Q: The target is the protein component of ribonuclease P from Bacillales: MERKLRLRSKEDFSRIYRSGKSFANSQFVVYWRRKPDPGLYRLGISVSSKLGGAVVRNRMRRMIKEIVRLNGSRIVEGTDMILIVRKPAISLPYIEMERSVLHVLRKAGLTKGSTPPPAQDRRPYRPGPGGGKPKTPGGAPRAFHCQ

The starting design is a 72-residue minibinder: EPSYDEKNLSLEGKNVEAKAELLYPEKDGALFLIAYREDGETYYALARLPKGSNKLKIDVDIDEETYKILAQ

Predicted starting complex, target first:
């Protein structure tokens, strides 16, 4: 990840958390802030030692950095964000991790063309009963779900 | 020497207390940066103290590097 795309200062981190903007799915929590002057996104990643040893945690950071880098053009400009890894993410293969990262960003309104959910309790994304199958035969609920 | 930001608070759903630093007050509670011990290890988290509660609710566990960046 290029240095200019990393969150580095205590003040930047504090601003993001002070904004109170967060969203969670089953695998990730994202905290974010939109800057008044648009520019490239900046990313911080947090992986608790509760989730595994250094090898596991560093692999998670590398995978998430790569996912975000490869999808960077889809991220709303001027976004400072912190991705925090939840335990269910640890065992995901790359493809599923990519889907989950993009899902949490899209649901938070951080991908171009997405609409954030209405304000409510910050609950993780809940897959449908039966291991994530859709509840309705008609498929996904709305047009912005395409990925 | 001690600030209002340094205190030990109970955690919801755990039989431990956390060393807690107030990060930001909010309308219906406060966001805290915490360190806590579980099974002989130290962990770090972001947690909220809801209005009218005496127990912190963990939002998400974080790494030590993030804790050090945020800690006073």
């Amino acid at each position: 990840m290029e240095r200019k795309l990393r969150l580095r200062s205590k003040e930047d981190f504090s601003r993001i958390y002070r904004s109170g903007k967060s969203f969670a799915n089953s695998q990730f929590v994202v905290y974010w802030r939109r800057k008044p002057d648009p520019g490239l996104y900046r990313l911080g990643i947090s992986v608790s030692s509760k989730l595994g040893g250094a090898v596991v945690r560093n692999r998670m950071r590398r995978m998430i950095k790569e996912i975000v880098r490869l999808n960077g053009s889809r991220i709303v400009e001027g976004t400072d964000m912190i991705l925090i890894v939840r335990k269910p993410a640890i065992s995901l293969p790359y493809i599923e991790m990519e889907r989950s990262v993009l899902h949490v960003l899209r649901k938070a309104g951080l991908t171009k063309g997405s609409t954030p959910p209405p304000a409510q309790d910050r609950r993780p994304y809940r897959p449908g009963p039966g291991g994530g199958k859709p509840k309705t035969p008609g498929g996904a609920p709305r047009a912005f779900h395409c990925q | 020497e001690p600030s209002y930001d340094e205190k030990n608070l109970s955690l919801e759903g755990k039989n431990v207390e956390a060393k807690a630093e107030l990060l930001y007050p909010e309308k219906d509670g406060a966001l805290f940066l915490i360190a806590y011990r579980e099974d002989g290890e130290t962990y770090y988290a972001l947690a909220r103290l809801p209005k009218g509660s005496n127990k912190l609710k963990i939002d998400v566990d974080i790494d030590e590097e993030t804790y050090k960046i945020l800690a006073q």

Where do they meet?

A: The binder's strands, a loop and its helix lie against the target's Phe13, Tyr17, Val29, Tyr31, Ser46 and Ile84, flanked by its basic Lys10, Arg18 and Lys50. Every structure and effect on binding here is a computational prediction, not a measurement.

Q: Would swapping the starting design for the Y43N candidate improve binding?

A: No, it is a predicted setback. The binder's Tyr43, on a strand, packs against the target's Lys50. Asn43 keeps that contact in a shifted pose, but probably covers the lysine's hydrocarbon stem less well than a ring.

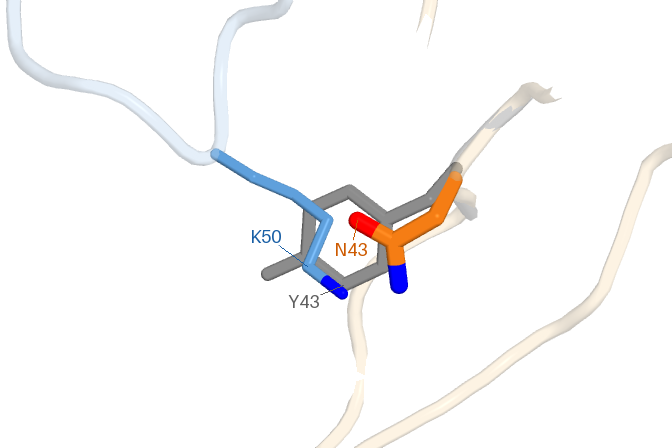
Y43N beside the target's Lys50, with the old side chain gray, the new one orange and target residues blue. These views use one predicted model apiece and draw its polar contacts as dashes; only those that persist from model to model count as bonds in the text.

Q: If Y24G were adopted, would it be worth keeping?

A: No, predicted binding declines. Tyr24, on a binder strand, rests against the target's Arg18. Glycine hardly reaches it and the pose shifts, suggesting that the ring is a useful support.

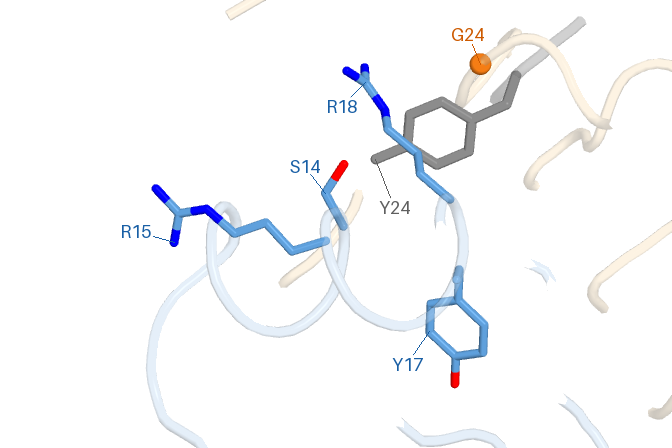
Y24G near the target's Tyr17 and Arg18.

Q: Is I62Y bad news for binding?

A: Yes, predicted binding suffers badly. The binder's loop residue Ile62 packs against the target's Ile84. Tyrosine may be too bulky there, though the candidate has no reliable pose to show it.

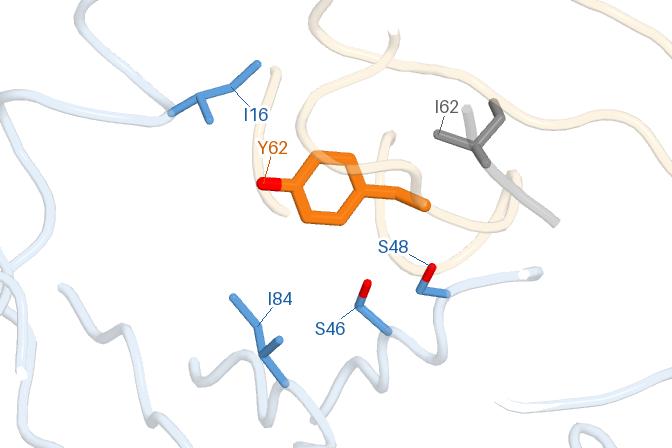
I62Y near the target's Ser46, Ser48 and Ile84.

Q: Is the binder improved by L23R, L70F and A71S together?

A: It appears not; predicted binding is about the same, in a different pose. Arg23 packs on the target's Phe13, whereas Leu23 only grazed its Tyr17. In the binder's helix, position 70 trades Tyr17 for the target's Phe13, Tyr31 and Ile82, and position 71 loses a faint touch on its Lys10. Gains and losses may cancel.

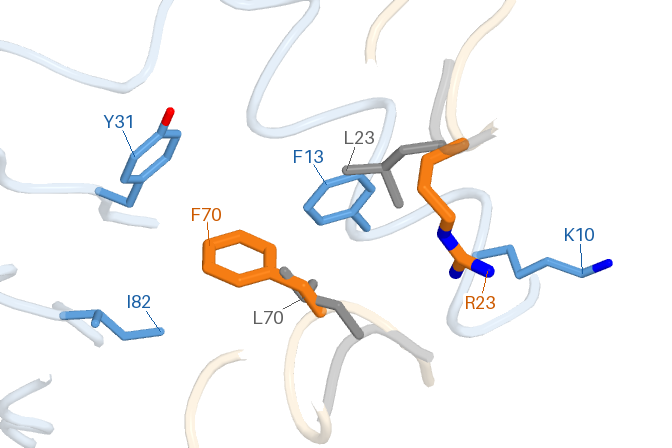
L70F and L23R with the target's Phe13, Tyr31 and Ile82.

Q: Does binding get better or worse with E38W, Y43D and L70H?

A: Much worse, the prediction says, with no dependable pose. The mutations replace the binder's Glu38 and Tyr43, which respectively form a salt bridge with and pack on the target's Lys50, and its Leu70, which lies on Tyr17. The blame cannot be divided among them.

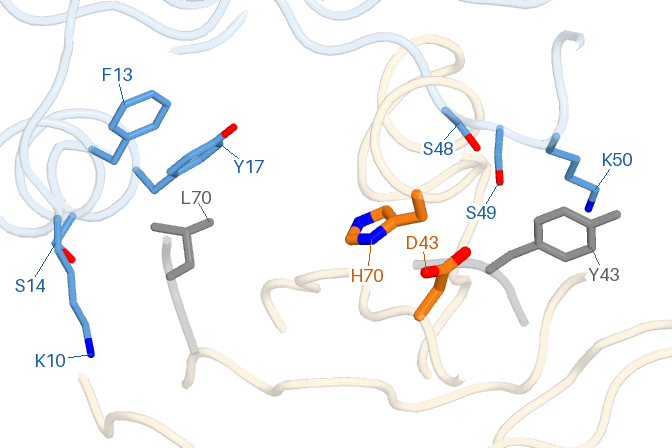
L70H and Y43D near the target's Tyr17 and Lys50.

Q: Would switching to I62Q be an improvement?

A: No, it is a large predicted setback, with no trustworthy pose. Glutamine puts a polar amide where isoleucine met the target's Ile84, probably a poor match for that hydrocarbon surface.

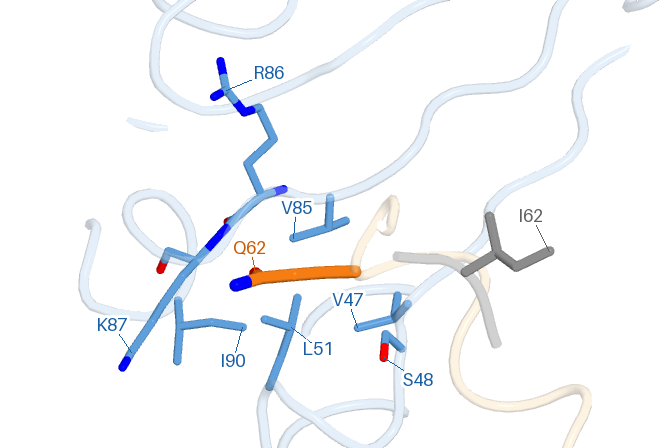
I62Q near the target's Val47, Ser48 and Val85.

Q: Would V60A be worth keeping?

A: Not especially; predicted binding barely changes. Val60, on a binder strand, packs against the target's Val29 and Ile84, and alanine keeps only Ile84. As the pose shifts, the binder's Arg48 gains a hydrogen bond to the target's Ser22, which may compensate.

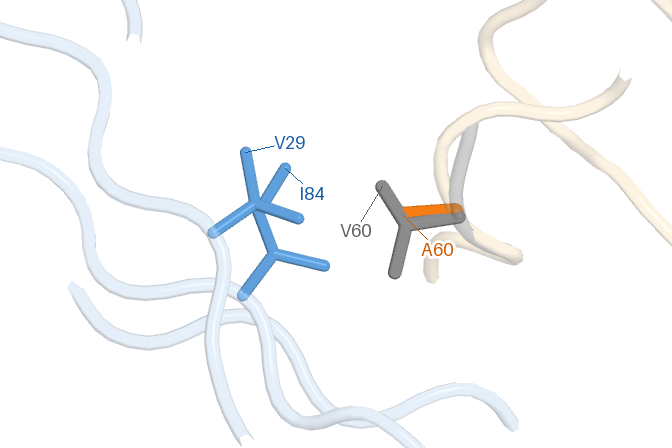
V60A with the target's Val29 and Ile84.

Q: Does E26T spell trouble for binding?

A: No, predicted binding rises, and this becomes the best design so far. Neither glutamate nor threonine at this binder loop position holds a steady contact with the target. The pose shifts, but the contacts do not explain the gain.

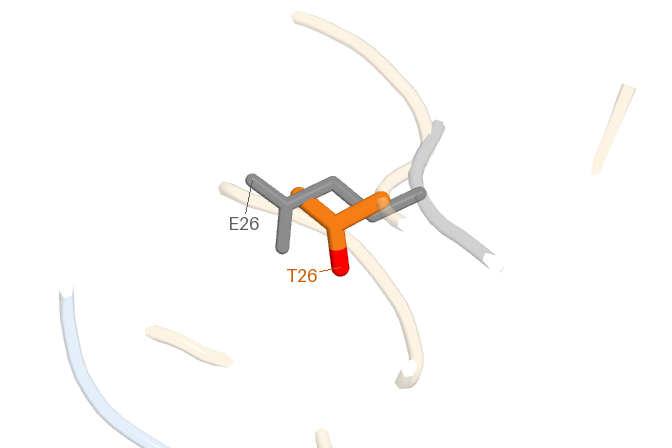
E26T, with no target residue close enough to draw.

Q: Is that design, carrying Thr26, improved by E38W alone?

A: It appears not; predicted binding holds about level. Tryptophan gives up the salt bridge to the target's Lys50 and finds no steady partner, and the pose shifts. The bridge seems dispensable, perhaps because exposed charges are already well served by water.

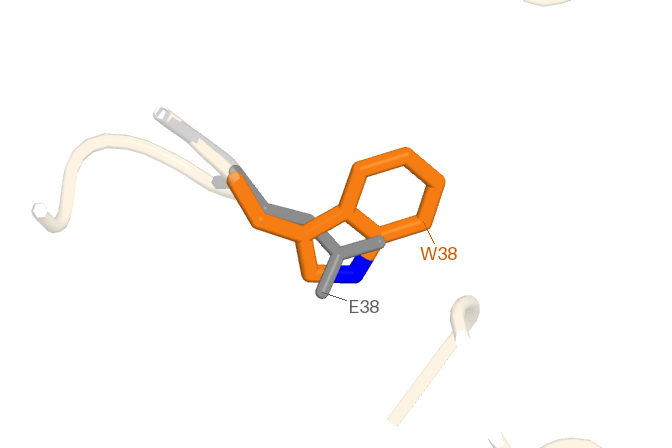
E38W, with no target residue near enough to show.

Q: Which way does binding go with Y43E, V60K and L70F?

A: Sharply down in the prediction, with no credible pose. Charges replace the binder's Tyr43, against the target's Lys50, and Val60, against its Val29 and Ile84, while a ring replaces Leu70 on its Ser14 and Tyr17. Burying lysine on a hydrophobic patch could be costly, but no mutation is isolated.

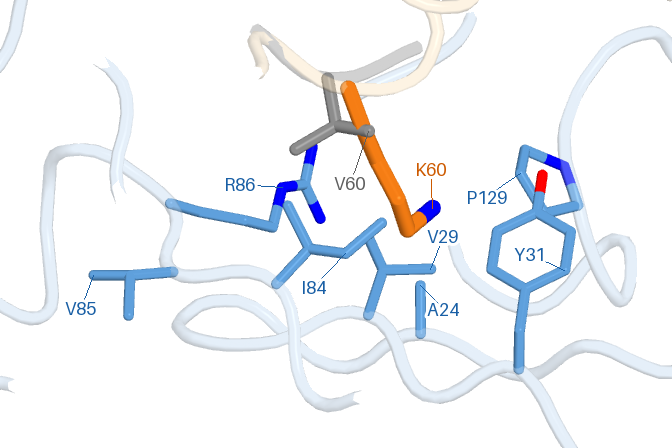
V60K near the target's Val29, Tyr31 and Ile84.

Q: Would a candidate with Y36D, K57Q and D63T beat the best design so far?

A: No, it is predicted to fall far behind. The binder's Tyr36 hydrogen-bonds to the target's Lys50, and its Asp63 to the target's Ser46. Asp36 has no steady contact, Thr63 only brushes Ser46 and its neighbors, and position 57 has no lasting partner either way. The binder's Ile62 also leaves Ile84, so several losses probably add up.

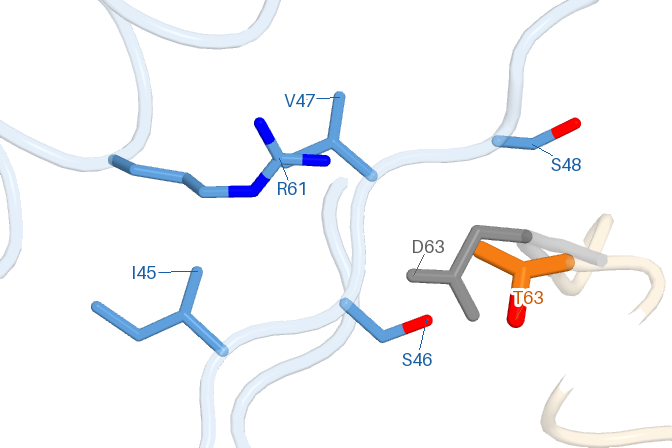
D63T near the target's Ser46, Val47 and Arg61.

Q: Is T66V worth adopting?

A: No, predicted binding declines. Thr66, in the binder's helix, packs on the target's Tyr17 and hydrogen-bonds to its Ser46. Valine keeps the packing but has no hydroxyl for the bond, a plausible cause. The binder's Tyr24 also moves from Arg18 to the target's Pro124.

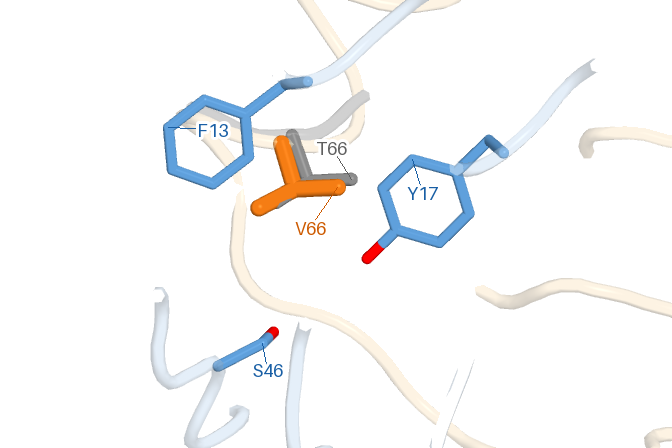
T66V with the target's Phe13, Tyr17 and Ser46.

Q: Is I62M bad news?

A: Yes, predicted binding drops steeply. Methionine loses the packing on the target's Ile84 and only skims its Tyr17, Ser46 and Ser48 in a shifted pose. With tyrosine and glutamine also faring badly, the site seems to need isoleucine's compact, branched shape as well as its hydrophobicity.

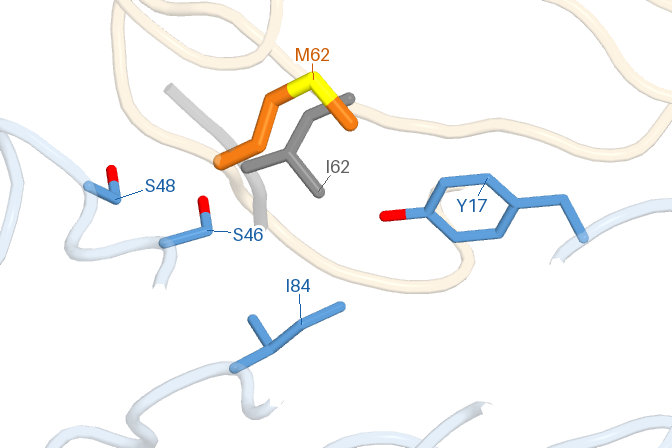
I62M with the target's Tyr17, Ser46 and Ile84.

Q: Is the binder improved by S3N, L33V and L70F?

A: It appears so; predicted binding is stronger, making this the best design so far. Binder positions 3 and 33 have no steady target contact before or after. Phe70 keeps leucine's contacts with the target's Ser14 and Tyr17 and adds Arg18 as the pose shifts. The broader ring may help, but it has no clear claim to the credit: earlier combinations containing it came out level or far worse.

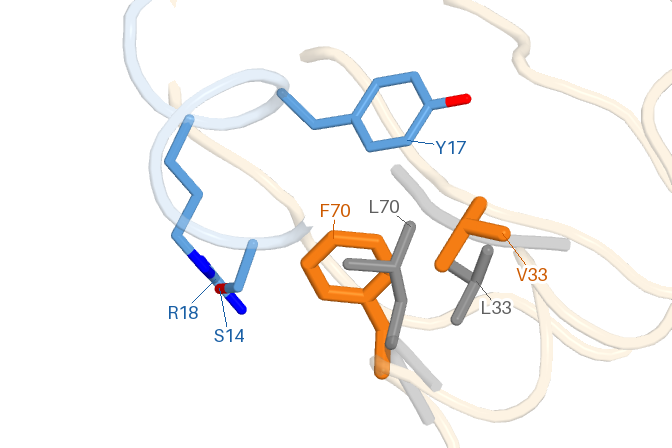
L70F and L33V, with the target's Ser14, Tyr17 and Arg18.

Q: Building on those three and Thr26, does binding get better or worse with D61Q?

A: Worse, most likely, by the prediction. Asp61, on a binder strand, only grazes the target's Lys50 and nearby residues. Glutamine packs on Lys50 but drops a negative charge that may suit this basic spot. The pose shifts, and the binder's Tyr36 loses its hydrogen bond to that lysine.

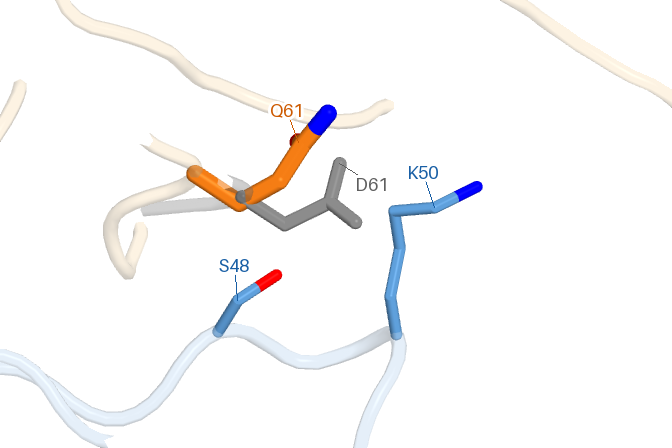
D61Q beside the target's Ser48 and Lys50.

Q: Would moving to E12D, S53E and I58F be a step up?

A: No, it is a predicted setback. None of these binder positions had a steady target contact, and 53 still has none. Asp12 now forms a salt bridge with the target's Arg142, and Phe58 packs on its Arg142 and Phe144. That tail is probably flexible and costly to pin down, and the binder's Phe70 meanwhile loses Arg18.

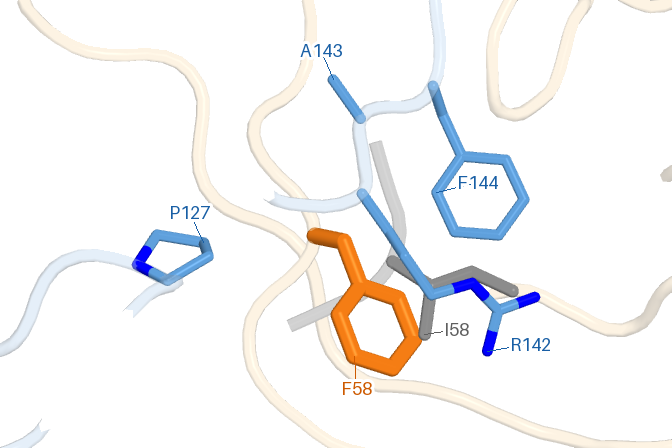
I58F with the target's Arg142, Ala143 and Phe144.

Q: Would Y24G be worth keeping on this newer design?

A: No, predicted binding declines sharply. The binder's Tyr24 now packs on the target's Arg18, Gly20 and Pro124, whereas glycine just brushes Arg18. The ring has more to lose here, which may explain the larger drop.

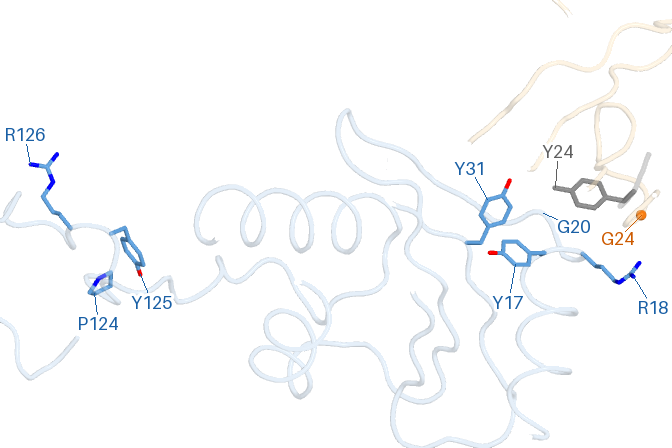
Y24G near the target's Arg18, Gly20 and Pro124.

Q: Which design is best overall?

A: The one carrying S3N, E26T, L33V and L70F, predicted to bind far better than the start, with a confidently modelled interface: EPNYDEKNLSLEGKNVEAKAELLYPTKDGALFVIAYREDGETYYALARLPKGSNKLKIDVDIDEETYKIFAQ

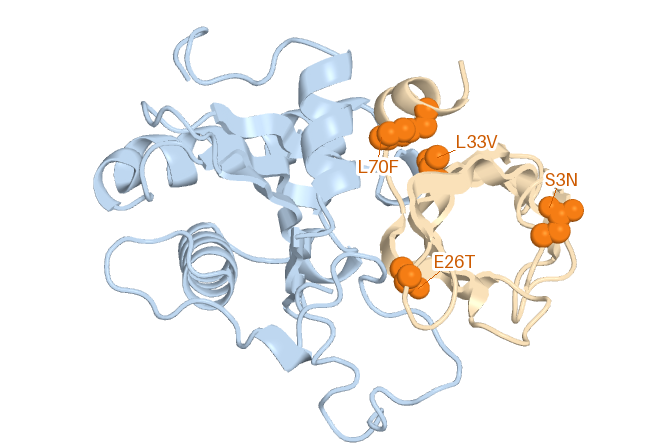
The final complex, with the target pale blue, the binder pale orange and the changed side chains as orange spheres.

Q: What does this target want from a binder?

A: The predictions favor isoleucine at binder position 62 against the target's Ile84, and tyrosines at 24 and 43 against its Arg18 and Lys50. They prefer aspartate at 61, near Lys50, and threonine over valine at 66, although the threonine's bond to Ser46 is absent from the final model.

The best design also has Phe70 along the target's Ser14, Tyr17 and Arg18, Asp63 bonded to Ser46, and Tyr36 bonded to Lys50, though none is tested alone. Thr26 is favored without a steady contact. Position 60 tolerates a smaller hydrophobic side chain, and the Glu38 salt bridge looks optional.

The predictions argue against bulky, polar or flexible replacements at 62, removing the rings at 24 or 43, and reaching for the target's tail at the expense of the main site.